User: The target is peroxiredoxin: MTDFQFELHGEWKGSWDGEGQIQTNGLHTTISVDSSMSGRGTGTNPDELLISALASCYMITLGIRLKKEAIAYDHIEIRTEALVTKKGGLHVEKVTHFPIIYLSVPLTNLLQEHLIVCIHKAEQDCVIAKAVKGNVQIVIDPKFVAGN

The starting minibinder is: SKKERLKRIARELKKLTRKHKKQAKGLKDKKLRRRYIKALENFIAAKNKKQLDKHAVAIIYLVSDVIDESIDTNPEIADGARKLPPALIKGLAQ

Co-folded model of the target and the binder:
């Protein structure tokens, strides 16, 4: 049995218009509040970091699921949106993934049914989705591009 | 003719499904085993394209759970479950 640990170091200066930075083994970036939320708009922001974690986790678990179930695909692309609302303070209400699966084979009705199952299983397998379960609604709106 | 080709394809898919059904009797989760075996039996008993497609979907909807349940403890069951949907998809695409 093995537990896993991850670490982040950060610095912040100022208030709503402030700026800081964060660093991990694989990430080093400036942070600030997004300009649409009246912040400095430099670097990235917590909303982008959250959907980056969700989207990357989703793509990884989807690829693993597709291979496990012997579905031939070329690659996955994704667009992900977050809806932040002001109900009881700022709240990430919903995250929608728009994955595009580029297949290596023709798309049939049965393959589409199989893909849909895998789409939802991948969301269930995602550790980051599990971390926000019950607080953030996650919606998947997939697209499949047929191969030859 | 299309009907003759479907009959031949269905016979081959049912042969594969019967072989996998024997493996699936070894699933440890009793509720999943019952549901999966029923789906496999329904496919074997199907008499036309619409029934074949319907019961293939039912099998496909259970395969993920069968793989996850059996991959570490009964790898032959997981392997059969992994291979059956591609065969169904390819065979019934026409």
């Amino acid at each position: 049995m093995t537990d896993f640990q991850f670490e982040l170091h950060g610095e912040w200066k100022g208030s709503w218009d402030g700026e800081g930075q964060i660093q991990t083994n694989g990430l080093h970036t400036t942070i600030s509040v997004d300009s649409s939320m009246s912040g400095r708009g430099t670097g990235t922001n917590p909303d982008e970091l959250l959907i980056s974690a969700l989207a990357s986790c989703y793509m990884i678990t989807l690829g693993i699921r597709l291979k496990k179930e012997a579905i031939a695909y070329d690659h996955i692309e994704i667009r992900t949106e977050a809806l932040v609302t002001k109900k009881g303070g700022l709240h990430v209400e919903k995250v929608t993934h728009f994955p595009i699966i580029y297949l290596s084979v023709p798309l049939t009705n049965l393959l589409q049914e199989h893909l849909i199952v895998c789409i939802h299983k991948a969301e269930q397998d995602c550790v980051i989705a599990k971390a926000v379960k019950g607080n953030v609604q996650i919606v998947i709106d997939p697209k499949f591009v047929a191969g030859n | 003719s299309k009907k003759e080709r479907l009959k031949r394809i269905a016979r081959e898919l049912k042969k594969l499904t019967r072989k996998h059904k024997k493996q699936a009797k070894g699933l440890k989760d009793k509720k999943l085993r019952r549901r999966y075996i029923k789906a496999l039996e329904n496919f074997i008993a199907a008499k036309n394209k619409k029934q074949l497609d319907k019961h293939a979907v039912a099998i496909i909807y259970l395969v993920s759970d069968v793989i996850d349940e059996s991959i570490d403890t009964n790898p032959e069951i997981a392997d059969g479950a992994r291979k059956l949907p591609p065969a169904l998809i390819k065979g019934l695409a026409q």

Model: All structures and outcomes here are computed, with no binding measurements behind them.

User: What does P85V/I89V do? In the binder's fourth helix, P85 touches the target's H114, and I89 lies against its L110 and L111.

Model: This mutant outperforms the starting design in silico and becomes the incumbent. Both valines keep those partners, while binder I71 picks up target K68 and binder A93 reaches target T108. Replacing proline may steady the helix, but neither swap is tested alone.

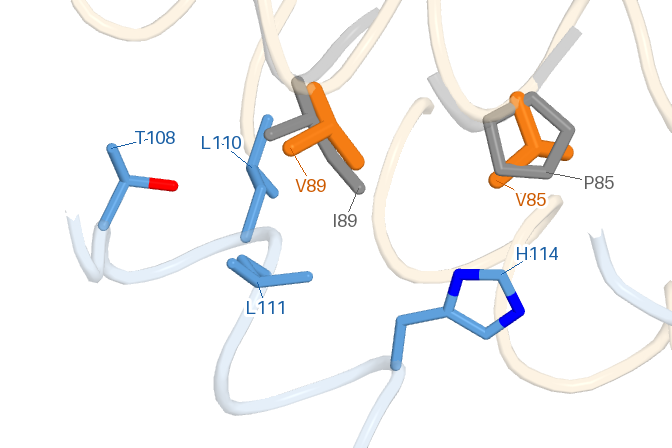
P85V/I89V beside target T108, L110, L111 and H114, with old side chains gray, new ones orange and target residues blue. The close-ups each come from a single predicted structure, whose polar contacts are dashed; the text counts only contacts that most of the models share.

User: What about A45K? A45, in the binder's second helix, has no lasting contact with the target.

Model: The swap is predicted to be tolerated, with no clear gain, so the incumbent stays. Lysine finds no steady partner either, which probably explains the indifference.

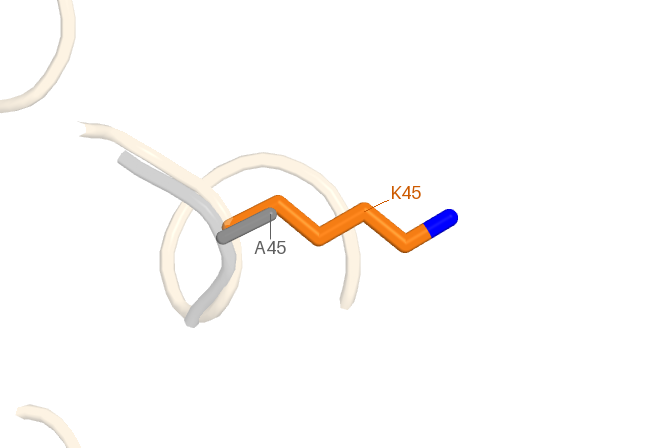
A45K, with no target residue near enough to draw.

User: And Y61H, in the third helix? The tyrosine hydrogen-bonds to target E113 and leans against it and V117.

Model: Histidine is predicted to be advantageous and is carried forward. It keeps the hydrogen bond but gives up the other contacts, while binder I60 gains target E113 and binder V63 gains target H114. The smaller ring may let the helix settle more snugly while still offering the glutamate a donor.

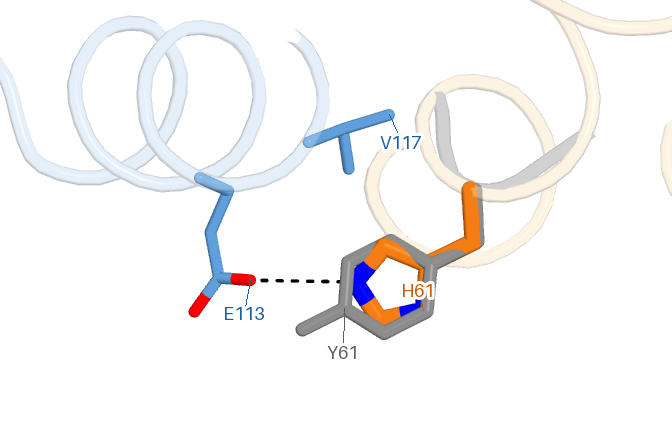
Y61H with target E113 and V117.

User: How does S64D/R82W fare? Binder S64 hydrogen-bonds to target E69 and touches K121. Binder R82 hydrogen-bonds to the backbone of target K68 and rests against A70.

Model: It underperforms badly in silico and is dropped. The binder cannot be placed reliably, so there are no new contacts to interpret. Aspartate might repel E69, and tryptophan may be unable to replace arginine's backbone bond, but the blame cannot be divided.

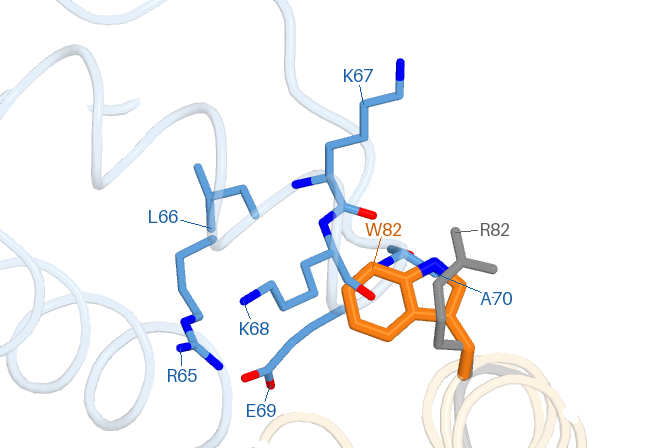
R82W, overlaid on the earlier design's pose, with target R65 through A70.

User: What happens with L88I? This fourth-helix leucine only grazes target L110.

Model: The mutant outperforms the incumbent in silico and replaces it. Isoleucine is just as peripheral, and binder V85 loses touch with target H114, so the contacts do not explain the gain.

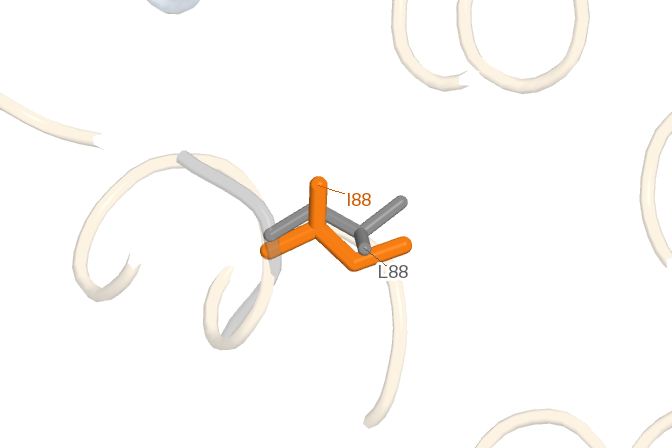
L88I, with no target residue within drawing range.

User: Suppose the swap is R82Y. In the incumbent, the arginine hydrogen-bonds to the backbone of target K67 and K68, and lies along K68 and A70.

Model: That is predicted to be severely damaging, and arginine stays. Tyrosine still touches K68 and A70, and binder H61 gains target V117, but the backbone bonds vanish. Those bonds seem to be what counts: arginine's long, flexible side chain and positive tip suit the carbonyls exposed near a helix end.

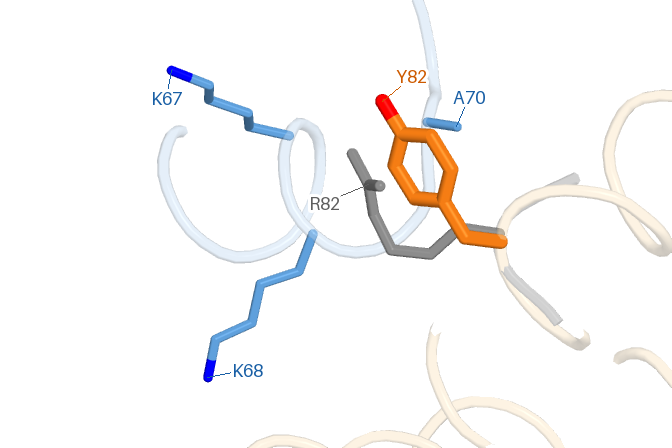
R82Y with target K67, K68 and A70.

User: What about V57K? This third-helix valine sits against target E113.

Model: It makes no real difference in silico and is not adopted. Lysine touches target L110 as well as E113, but no salt bridge appears. Simply placing opposite charges close together seems to buy little here.

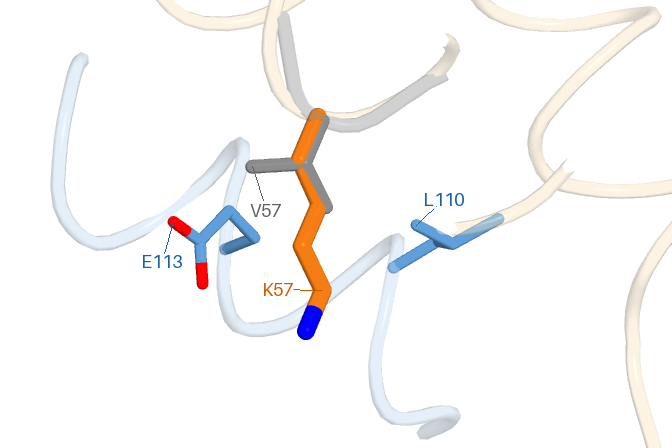
V57K with target L110 and E113.

User: And A56I/S64V, both in the third helix? A56 touches target L110, while S64 bonds to target E69 and meets K121.

Model: The pair falls far short of the incumbent in silico and is discarded. I56 still touches L110, and V64 contacts target R65, V117 and K121, but the bond to E69 is gone. Binder I60 shifts from target L110 to V117, and binder I71 loses target K68. Either the missing hydroxyl or the added bulk could be responsible.

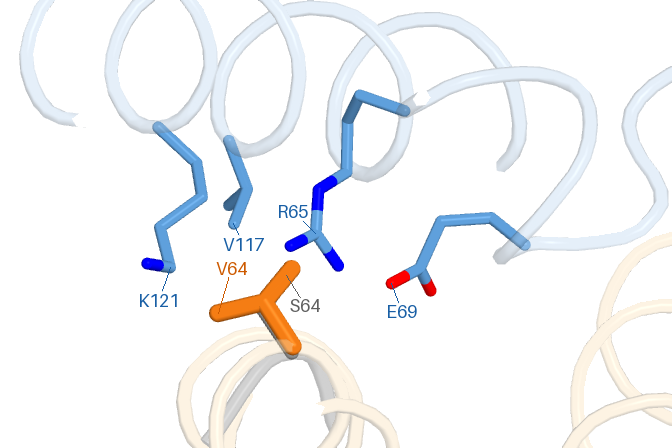
S64V with target R65, E69, V117 and K121.

User: How about K83L/K90E? Neither of these fourth-helix lysines makes steady contact with the target.

Model: The prediction is that both together are tolerated, leaving the incumbent in place. The new residues also stay clear of the target, which may be why even a charge reversal matters so little.

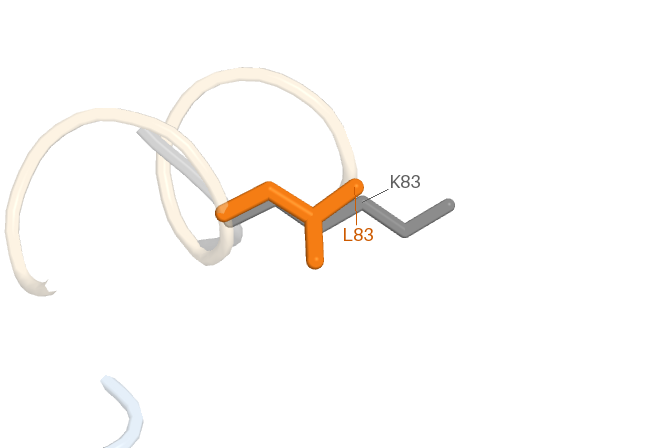
K83L, with no target residue close enough to show.

User: What does I71M/V89I do? Binder I71 touches target K68, and binder V89 touches target L110 and L111.

Model: This mutant comes out level in silico, so neither swap is kept. Methionine retains K68, and the restored isoleucine adds target H114 to the leucines. Trading one hydrophobic side chain for another seems to preserve the fit without improving it.

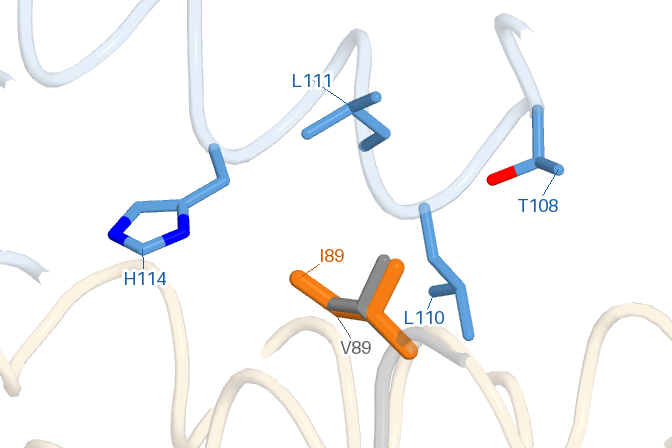
V89I with target T108, L110, L111 and H114.

User: Consider D65Q/R82I/A93Q. Binder D65 forms a salt bridge with target K121, R82 bonds to the backbone of target K67 and K68, and A93, in the terminal loop, touches target T108.

Model: Heavy damage is predicted, and the incumbent stands. Q65 has no steady partner and I82 merely brushes K68 and A70, though Q93 keeps T108. Binder S64 also loses target K121, and binder I71 loses K68. Given R82Y, removing arginine could be enough to explain this, so the worth of the D65 salt bridge remains uncertain.

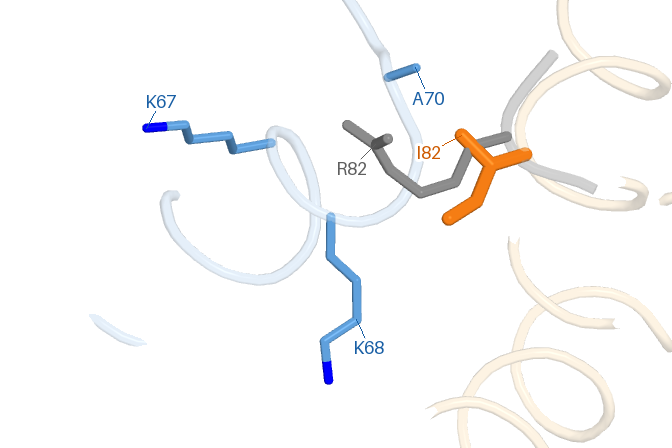
R82I with target K67, K68 and A70.

User: What about V57K/K83L/V89E? V57 touches target E113, K83 has no regular partner, and V89 rests on target L110 and L111.

Model: The combination is predicted to be advantageous, and all three swaps enter the incumbent. E89 keeps both leucines, touches and hydrogen-bonds to target H114, and makes a backbone-mediated hydrogen bond with target T108. K57 again adds L110, L83 stays out of contact, and binder R82 regains target E69.

Glutamate's carbon stem can plausibly cover the leucines while its tip finds a polar partner. Since V57K and K83L each appear in earlier neutral mutants, V89E is the likeliest contributor, though it is not tested alone.

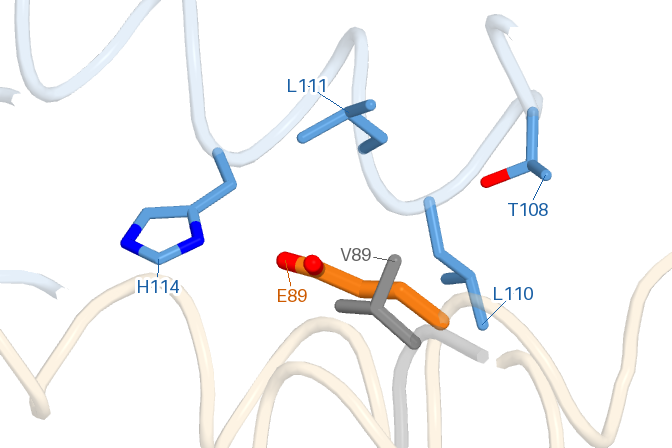
V89E with target T108, L110, L111 and H114.

User: And R82E? The arginine now bonds to the backbone of target K68 and touches E69 and A70.

Model: Glutamate underperforms by a wide margin in silico and is rejected. It keeps only A70, and binder I60 loses target E113, though binder H61 gains V117. A carboxylate cannot donate a hydrogen bond to a backbone carbonyl and may be repelled by E69. As with tyrosine, the lost backbone bonding is the probable cause.

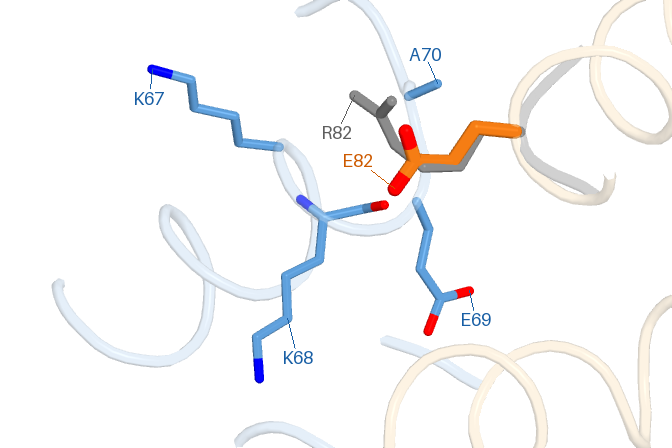
R82E with target K67, K68, E69 and A70.

User: What comes of D68T? This aspartate in the binder's third helix forms salt bridges with target R65 and K68.

Model: The swap is predicted to be highly damaging, so aspartate remains. Threonine manages a hydrogen bond to R65, but the salt bridges disappear. This positive patch apparently needs a negative charge, for which a neutral hydroxyl is a poor substitute.

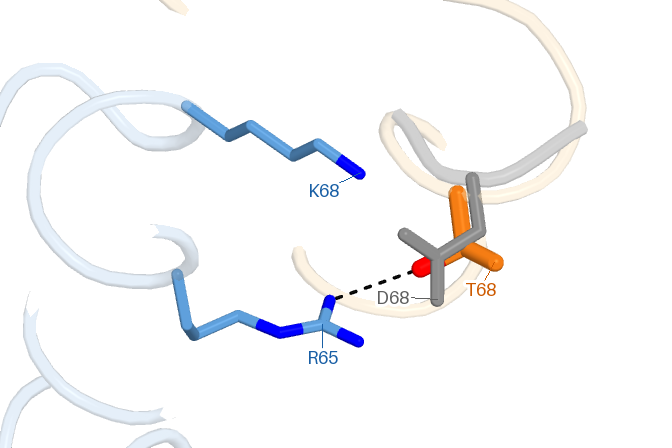
D68T with target R65 and K68.

User: How does I60N do? The isoleucine, also in the third helix, nestles against target L110, E113 and H114.

Model: In silico it underperforms sharply, and the incumbent is unchanged. Asparagine hydrogen-bonds to the backbone of L110 and still touches H114, but loses the snug contact with L110 and E113. Binder H61 also loses its bond to E113. The new hydrogen bond probably cannot repay the lost hydrophobic packing and the cost of stripping water from an amide.

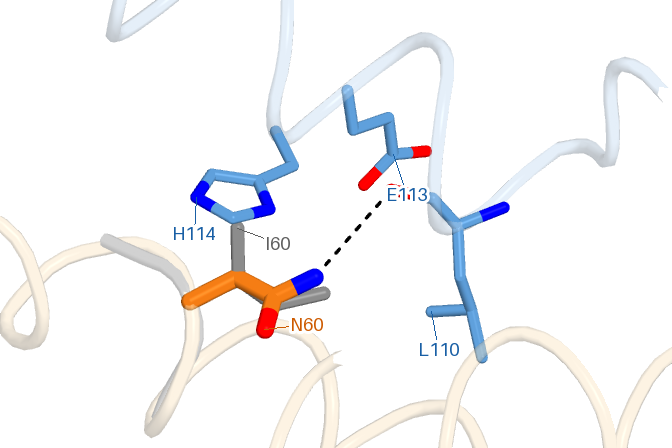
I60N with target L110, E113 and H114.

User: Which design is best overall?

Model: The incumbent, carrying V57K/Y61H/K83L/P85V/L88I/I89E relative to the start. It far outperforms the starting design in silico, and its interface is predicted with confidence.

Its sequence is: SKKERLKRIARELKKLTRKHKKQAKGLKDKKLRRRYIKALENFIAAKNKKQLDKHAKAIIHLVSDVIDESIDTNPEIADGARLLVPAIEKGLAQ

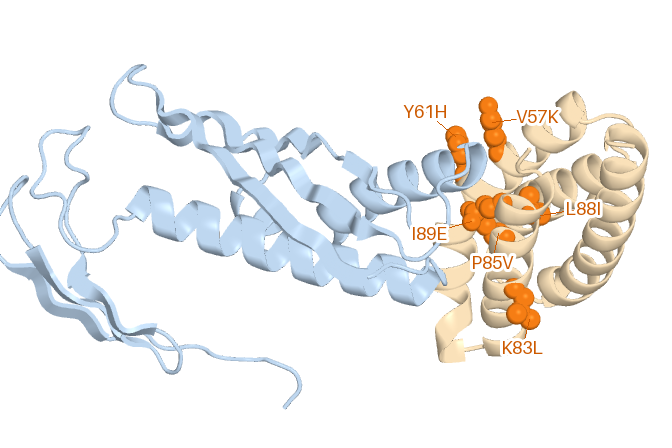
The final complex, with the target pale blue, the binder pale orange and side chains that differ from the start as orange spheres.

User: So what does this target want from a binder?

Model: The predictions favor a binder whose third and fourth helices satisfy neighboring polar and hydrophobic patches. On the polar side, they favor arginine at binder position 82 for the backbone around target K68, and aspartate at binder 68 for target R65 and K68. Binder S64 and D65, facing target E69 and K121, look worth keeping, although they are only changed alongside other swaps.

Around target L110 and H114, they favor a hydrophobic side chain such as isoleucine at binder 60, with histidine at 61 bonding to target E113. Binder 89 accepts valine, isoleucine or glutamate against target L110 and L111, with glutamate's added hydrogen bonding the most promising. Binder 45, 57, 83 and 90 appear permissive, while the preference for isoleucine at 88 is unexplained.

The predictions argue against replacing binder R82, neutralizing binder D68 or making position 60 polar. Extra contacts elsewhere do not appear to make up for losing these anchors.